# Antibody substitutions against archaeal ribonuclease P protein component 4

Ribonuclease P protein component 4 from Archaea posed a problem of mixed chemistry. The site combined exposed strands and loops rich in arginine and lysine with nonpolar patches of proline, valine and leucine. An antibody Fv had to accommodate those positive charges, find partners for exposed backbone and cover the nonpolar surface.

Target sequence: MVRRATIRRIARERMEILFEKAIKIHEREPELAMRYVQIARRIGMKTRVRIPRKYRRLVCRGCKQFVHPGCTLRVRVKPGGQPHITYTCLRCGHITRIPIKKTD

Starting Fv: VH: EVQLLESGPELVRLGASVKVSCKASGYTFTDYAIYWVKQSHGKSLEWIGYIAPKNGGTSYNQKFKGKATLTVDKSSSTAFMHLNSLTSEDSAVYYCARAGYDEDKGQEVIYWGQGTSVTVSS VL: DIVMTQAAPSVPVTPGESVSISCRSSKSLRYEDGSAFLYWFLQRPGQSPQLLIYRVSRRLSGVPDRFSGSGSGTAFTLRISKVEAEDVGVYYCMQDLQEPVTFGGGTKLDVK

All structures and changes in binding described here were computed, and none was checked by experiment. Antibody residues are marked HC (heavy chain) or LC (light chain) and numbered sequentially along each chain; unmarked residues belong to the target. Each design was compared with the parent sequence, meaning the best one up to that point.

## 1. HC 32, LC 31 and LC 99

The first design put arginine in place of HC Tyr32, phenylalanine in place of LC Tyr31 and aspartate in place of LC Glu99. HC Tyr32 had hydrogen-bonded to the Arg91 backbone and rested on Cys92 and Gly93, while LC Tyr31 covered Pro69 and Val75. LC Glu99 had lain against Arg76 and Lys78, pairing backbones with Val77.

The substitutions were predicted to weaken binding greatly. No reliable complex emerged, though an arginine beside Arg91 may have brought repulsion.

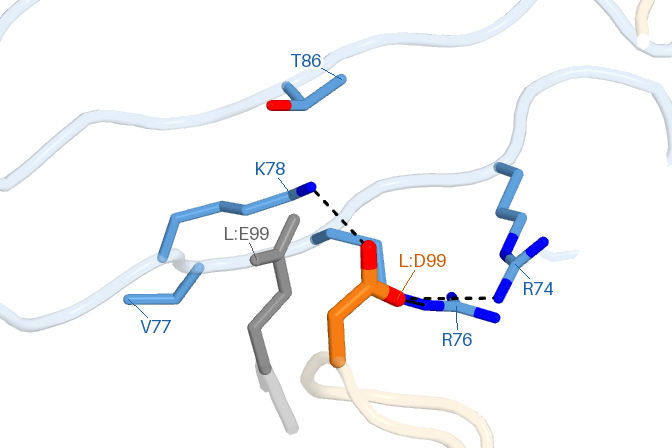
Aspartate in place of LC Glu99 near Arg76, Val77 and Lys78, with the old side chain gray, the new one orange and target residues blue. Only one of the repeated predictions is pictured each time, with dashes for its possible hydrogen bonds; the text follows the consensus of the predictions, so the two can differ.

## 2. HC 31, HC 59 and LC 96

Serine went in place of HC Asp31, glycine in place of HC Ser59 and leucine in place of LC Asp96. HC Asp31 had grazed Cys92 through His94, HC Ser59 had hydrogen-bonded to Lys78, and LC Asp96, in CDR-L3, had formed salt bridges with Arg74 and Arg76.

Placed in the parent sequence, these shifted predicted binding unfavorably. The antibody adopted a different pose, with LC Leu96 against Gly70, HC Gly59 brushing Arg74 and HC Ser31 out of steady contact. Removing a carboxylate shared by two arginines plausibly released an anchor.

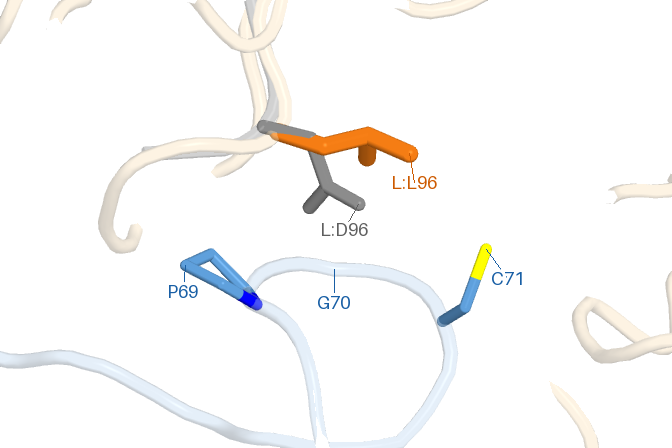
Leucine in place of LC Asp96 near Pro69, Gly70 and Cys71, with the old binder laid onto the new pose.

## 3. HC 100, LC 33 and LC 37

This design carried tyrosine in place of HC Gly100, glutamate in place of LC Asp33 and leucine in place of LC Phe37. HC Gly100 had just reached Leu90, LC Asp33 had rested on Pro69, and LC Phe37 had skimmed Pro69, Leu73 and Val75.

Following these substitutions, modelled binding was sharply reduced. The placement was too uncertain to read contacts from, but CDR-H3 may have lacked room for a side chain where glycine had been.

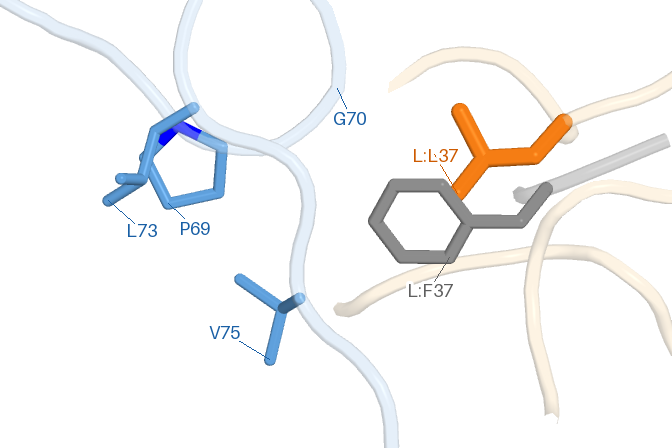
Leucine in place of LC Phe37, with Pro69, Leu73 and Val75.

## 4. HC 50, HC 103 and LC 97

Leucine was put in place of HC Tyr50, aspartate in place of HC Glu103 and histidine in place of LC Leu97. The original residues had made, respectively, a hydrogen bond to Arg97, a salt bridge to Arg91 and a backbone hydrogen bond to Val77.

The predictions suggested that this set strongly disfavored complex formation, and gave no dependable pose. Losing a hydroxyl and shortening an acid could have loosened both arginine contacts.

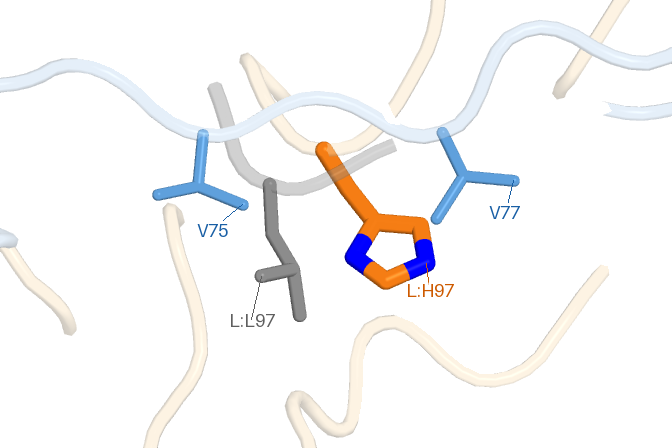
Histidine in place of LC Leu97, beside Val75 and Val77.

## 5. HC 32, LC 31 and LC 37

The substitutions were tryptophan in place of HC Tyr32, histidine in place of LC Tyr31 and glycine in place of LC Phe37. The first ring had engaged Arg91 through Gly93, and the other two had faced Pro69 and Val75.

Together they were a large loss for predicted binding, with no trustworthy complex. As in design 1, both tyrosines were gone, suggesting that at least one mattered for its shape or hydroxyl.

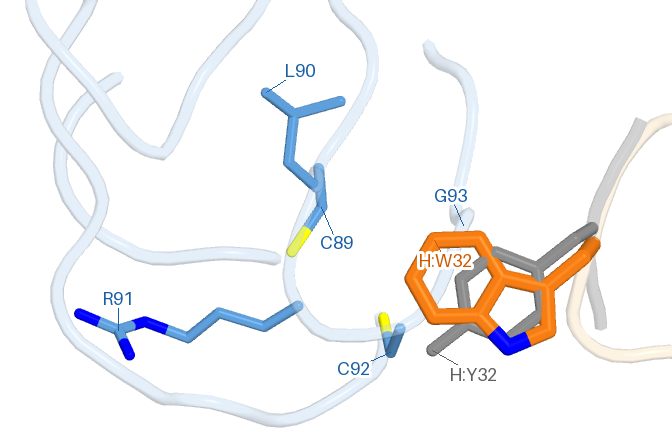
Tryptophan in place of HC Tyr32, beside Arg91, Cys92 and Gly93.

## 6. LC 35, LC 37 and LC 96

This design had asparagine in place of LC Ser35, isoleucine in place of LC Phe37 and methionine in place of LC Asp96. The first two had lightly touched the region around Pro69, while the aspartate bridged Arg74 and Arg76.

The variant was predicted to be a much worse binder than the parent sequence and could not be placed with confidence. Like leucine earlier, methionine offered the arginines no countercharge, a plausible cause.

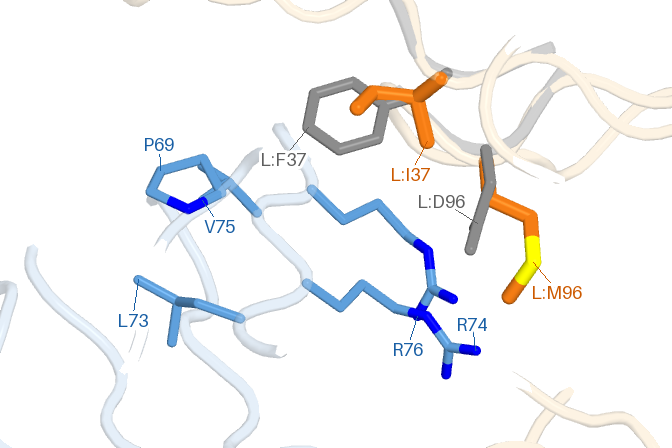
Methionine in place of LC Asp96 and isoleucine in place of LC Phe37, laid onto the earlier pose near Arg74, Val75 and Arg76.

## 7. HC 33, HC 101 and LC 99

Glutamate went in place of HC Ala33, arginine in place of HC Tyr101 and glutamine in place of LC Glu99. HC Ala33 had grazed Ile95, and LC Glu99 had lain along Arg76 and Lys78. HC Tyr101, in CDR-H3, had packed against Cys71, Thr72, Leu90 and Arg91 and paired backbones with Leu90.

The combination was computed to weaken binding severely, leaving no credible pose. It added positive charge near Arg91 and removed an acid between two basic residues, either of which could have hurt.

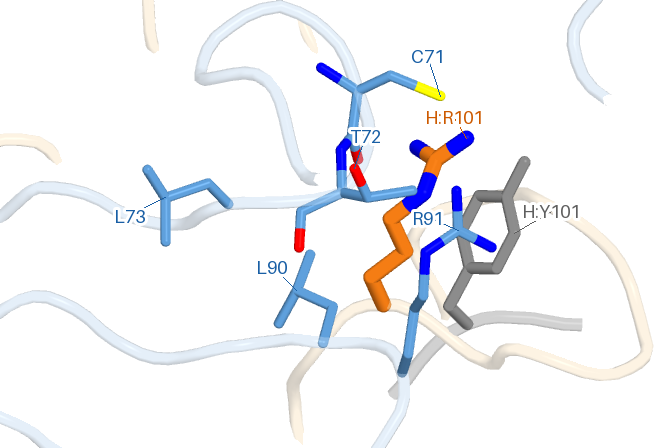
Arginine in place of HC Tyr101, laid onto the earlier pose near Thr72, Leu90 and Arg91.

## 8. HC 33, HC 101 and LC 99 again

The same positions received valine in place of HC Ala33, tryptophan in place of HC Tyr101 and valine in place of LC Glu99. The old residues had faced Ile95, the surface around Leu90, and Arg76 through Lys78, respectively.

In the parent sequence, these moved predicted binding far in the unfavorable direction. Again no pose was convincing. Tyrosine may have fitted its niche in a way that neither arginine nor a larger ring could, although the accompanying substitutions clouded that inference.

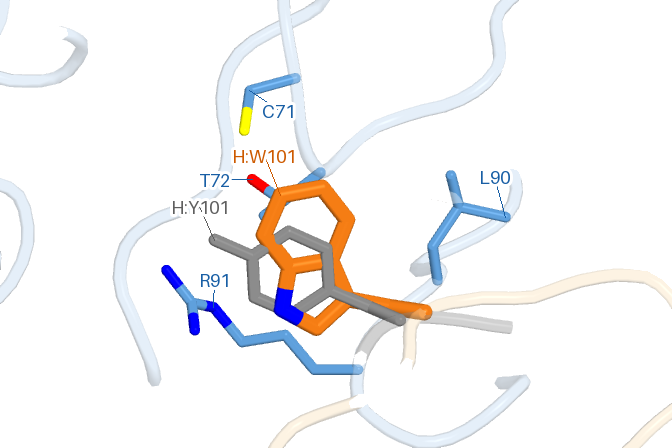
Tryptophan in place of HC Tyr101, laid onto the earlier pose near Cys71, Thr72, Leu90 and Arg91.

## 9. HC 99, LC 37 and LC 58

This design carried glutamate in place of HC Ala99, asparagine in place of LC Phe37 and lysine in place of LC Arg58. HC Ala99 had only brushed Arg74 and Leu90, and LC Phe37 had skimmed Pro69, Leu73 and Val75. LC Arg58 had formed a salt bridge with Glu27 and a hydrogen bond to the Gly70 backbone.

Following these substitutions, predicted binding was enhanced, and all three were carried forward. HC Glu99 packed against Leu90 and formed a salt bridge with Arg74, which also gained a hydrogen bond from LC Tyr39. LC Lys58 kept both polar contacts, and LC Asn37 lightly touched Val75. Better pairing of Arg74 probably outweighed its new proximity to LC Arg55 and the loss of LC Tyr31 packing on Pro69.

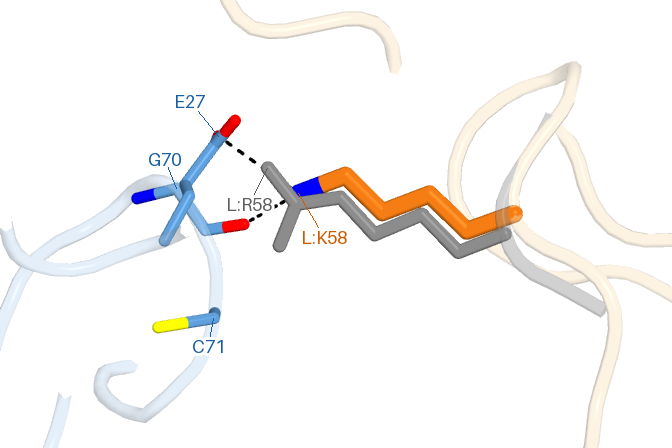
Lysine in place of LC Arg58, with Glu27, Gly70 and Cys71.

## 10. HC 32, HC 100 and HC 101

Leucine went in place of HC Tyr32, glutamate in place of HC Gly100 and histidine in place of HC Tyr101. Between them, the tyrosines had held the backbone at Leu90 and Arg91 and covered the neighboring surface, while the glycine grazed Leu90.

By prediction, this set heavily disfavored complex formation, and no reliable pose was found. Smaller replacements for the tyrosines may have left gaps, or a side chain at HC 100 may have crowded the loop.

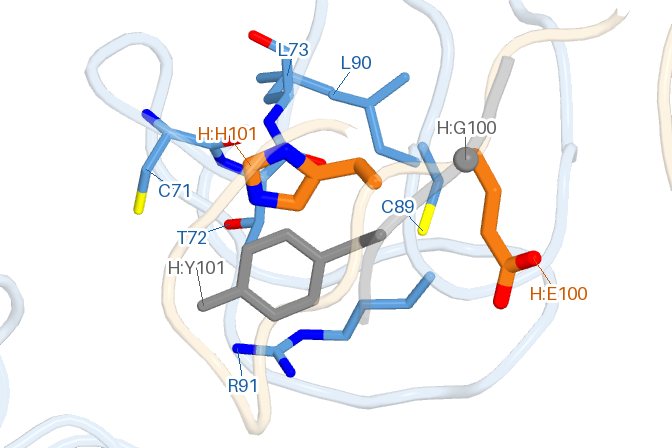
Histidine in place of HC Tyr101 and glutamate in place of HC Gly100, laid onto the earlier pose near Thr72, Leu90 and Arg91.

## 11. HC 31, HC 106 and LC 34

The substitutions were serine in place of HC Asp31, asparagine in place of HC Gly106 and phenylalanine in place of LC Gly34. The aspartate had skimmed Cys92 through His94, and neither glycine had made steady contact.

They were a gain for predicted binding, and all three entered the parent sequence. LC Phe34 packed against His68 and Pro69, HC Asn106 reached Pro30, and HC Ser31 kept the same light contacts. LC Glu32 gained a salt bridge to Arg57, and LC Asn37 a hydrogen bond to the Val75 backbone. Widening the interface at previously idle positions likely helped, with proline providing a good surface for an aromatic ring.

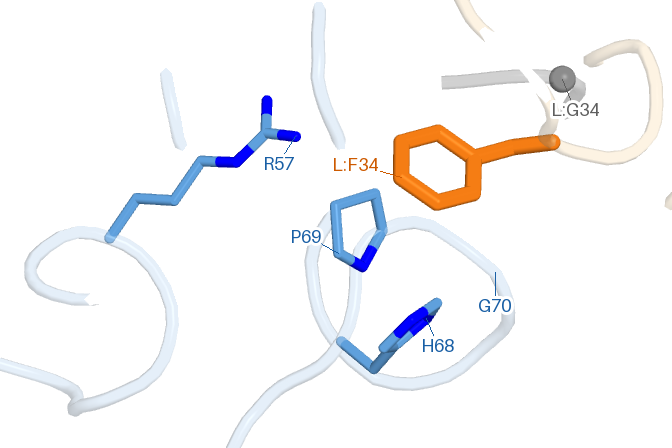
Phenylalanine in place of LC Gly34, with Arg57, His68 and Pro69.

## 12. HC 31, HC 59 and LC 97

This design had leucine in place of both HC Ser31 and HC Ser59, and arginine in place of LC Leu97. HC Ser31 had grazed Cys92 through His94, HC Ser59 by now only brushed Lys78 and Arg97, and LC Leu97 paired backbones with Val77.

The variant was modelled as a far worse binder than the parent sequence. The new residues kept those contacts, but Arg76 lost its hydrogen bond from HC Tyr35 and its packing with LC Val101, and LC Glu32 lost Arg57. Added bulk or positive charge may have disturbed the fit indirectly.

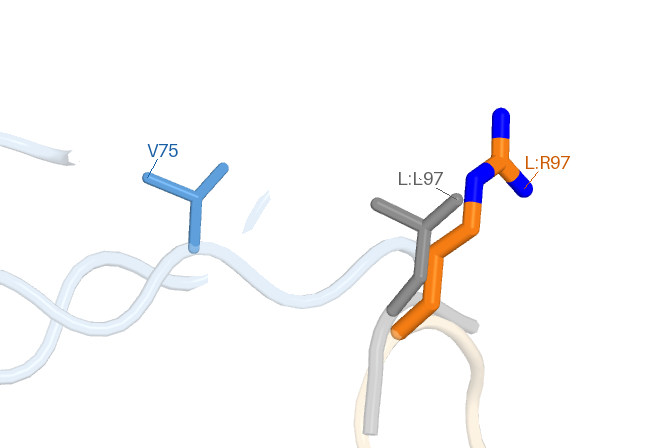
Arginine in place of LC Leu97, beside Val75.

## 13. HC 59, LC 32 and LC 97

Tryptophan went in place of both HC Ser59 and LC Leu97, and tyrosine in place of LC Glu32. The serine had lain near Lys78 and Arg97, the leucine had bonded to the Val77 backbone, and the glutamate had paired with Arg57.

The substitutions were predicted to weaken binding greatly. HC Trp59 packed against Arg97, LC Trp97 against Val77, and HC Tyr35 hydrogen-bonded to Arg74. However, LC Tyr32 found no steady partner, HC Glu108 lost its salt bridge to Arg74, and LC Arg55 and LC Val101 lost contacts with Gly70 and Arg76, respectively. The extra packing apparently could not repay the broken charge pairs.

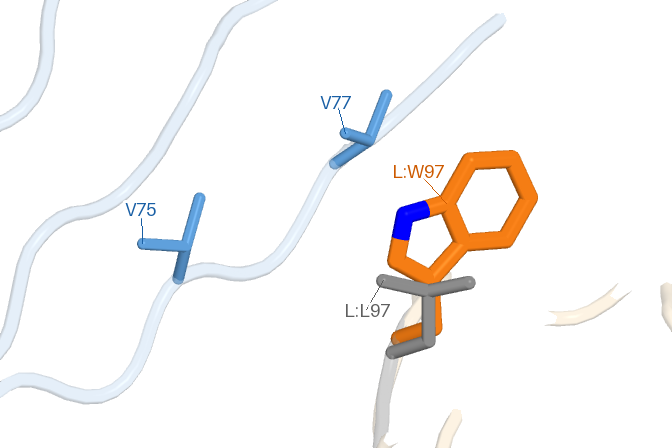
Tryptophan in place of LC Leu97, with Val75 and Val77.

## 14. HC 50, HC 59 and LC 34

This design carried asparagine in place of HC Tyr50, methionine in place of HC Ser59 and leucine in place of LC Phe34. HC Tyr50 had lightly touched Arg76, Thr86, Ile95 and Arg97, HC Ser59 had brushed Lys78 and Arg97, and LC Phe34 had covered His68 and Pro69.

Introduced into the parent sequence, these gave a large unfavorable shift in computed binding. HC Asn50 fell out of contact, HC Met59 packed against Arg97, and LC Leu34 lay on Pro69 and Val75, leaving His68. LC Glu32 lost Arg57 and LC Asn37 lost its bond to Val75, suggesting that the ring had helped position CDR-L1.

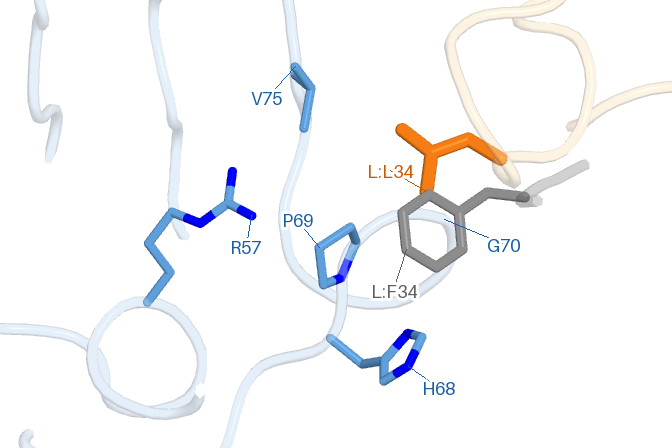
Leucine in place of LC Phe34, with His68, Pro69 and Val75.

## 15. LC 37, LC 58 and LC 98

Leucine went in place of LC Asn37, arginine in place of LC Lys58 and glutamate in place of LC Gln98. The asparagine had bonded to the Val75 backbone, the lysine had engaged Glu27 and Gly70, and the glutamine had rested on Pro79.

Following these substitutions, predicted binding was essentially unaltered, and the parent sequence was kept. LC Arg58 reproduced the lysine's contacts, LC Glu98 packed against Val77, and LC Arg55 lost its packing on Cys71. LC Leu37 only grazed Arg74 and Val75, so the asparagine's hydrogen bond seemed dispensable, unless another change offset it.

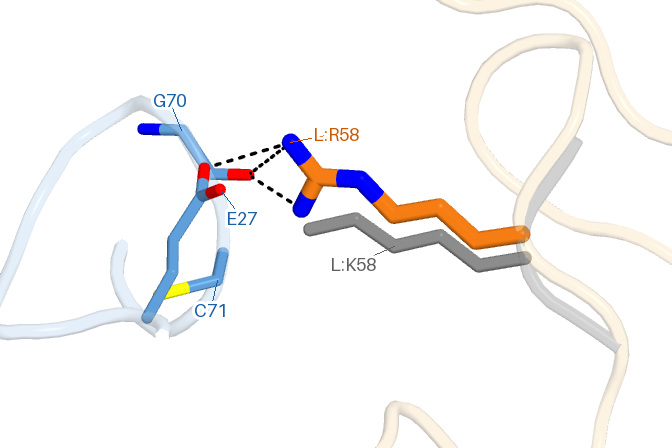
Arginine in place of LC Lys58, with Glu27, Gly70 and Cys71.

## 16. LC 34, LC 39 and LC 99

The substitutions were glutamine in place of LC Phe34 and aspartate in place of both LC Tyr39 and LC Glu99. The phenylalanine had covered His68 and Pro69, the tyrosine had hydrogen-bonded to Arg74, and the glutamate had lain along Arg76 through Lys78.

The set was predicted to disfavor complex formation. LC Asp99 preserved the glutamate's contacts, but LC Asp39 made no steady contact, probably being too short. LC Gln34 touched Pro69 and bonded to the Gly70 backbone, yet left His68. As in design 14, the CDR-L1 bonds to Arg57 and Val75 disappeared along with the ring.

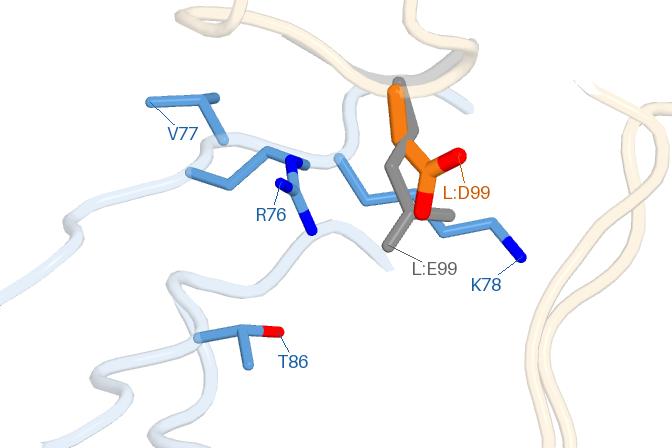
Aspartate in place of LC Glu99, with Arg76, Val77 and Lys78.

## The resulting antibody and what the target favored

Design 11 was the best overall, with far better predicted binding than the starting Fv and an interface modelled with moderate confidence. It carried HC Ser31, HC Glu99, HC Asn106, LC Phe34, LC Asn37 and LC Lys58.

Final sequence: VH: EVQLLESGPELVRLGASVKVSCKASGYTFTSYAIYWVKQSHGKSLEWIGYIAPKNGGTSYNQKFKGKATLTVDKSSSTAFMHLNSLTSEDSAVYYCAREGYDEDKNQEVIYWGQGTSVTVSS VL: DIVMTQAAPSVPVTPGESVSISCRSSKSLRYEDFSANLYWFLQRPGQSPQLLIYRVSKRLSGVPDRFSGSGSGTAFTLRISKVEAEDVGVYYCMQDLQEPVTFGGGTKLDVK

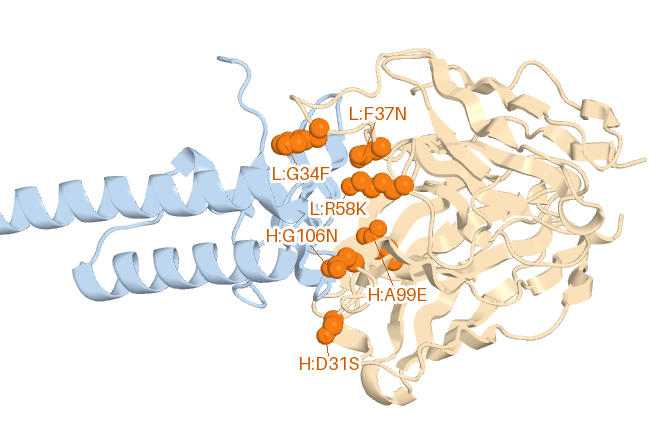
The final complex, with the target pale blue, the binder pale orange and side chains that differ from the start as orange spheres.

Because substitutions always came in groups, no single one could be credited alone. Overall, the predictions favored acids placed to reach the target's arginines: LC Asp96 for Arg74 and Arg76, HC Glu99 and HC Glu108 for Arg74, HC Glu103 for Arg91 and LC Glu32 for Arg57. Glu27 was served by either lysine or arginine at LC 58.

They also favored tyrosines at HC 32 and HC 101 against the Leu90 to Gly93 stretch, at LC 31 over Val75, and at HC 35 and LC 39 for hydrogen bonds to Arg76 and Arg74. Phenylalanine at LC 34 suited His68 and Pro69, while LC 97 and LC 99 held Val77 through their backbones. LC 37 and LC 98 appeared more tolerant.

The changes to avoid, on these predictions, were nonpolar residues at LC 96, replacement of the contacting tyrosines or LC Phe34, a side chain at HC 100, and added bulk at HC 59 or LC 97, where even new packing came with lost contacts elsewhere.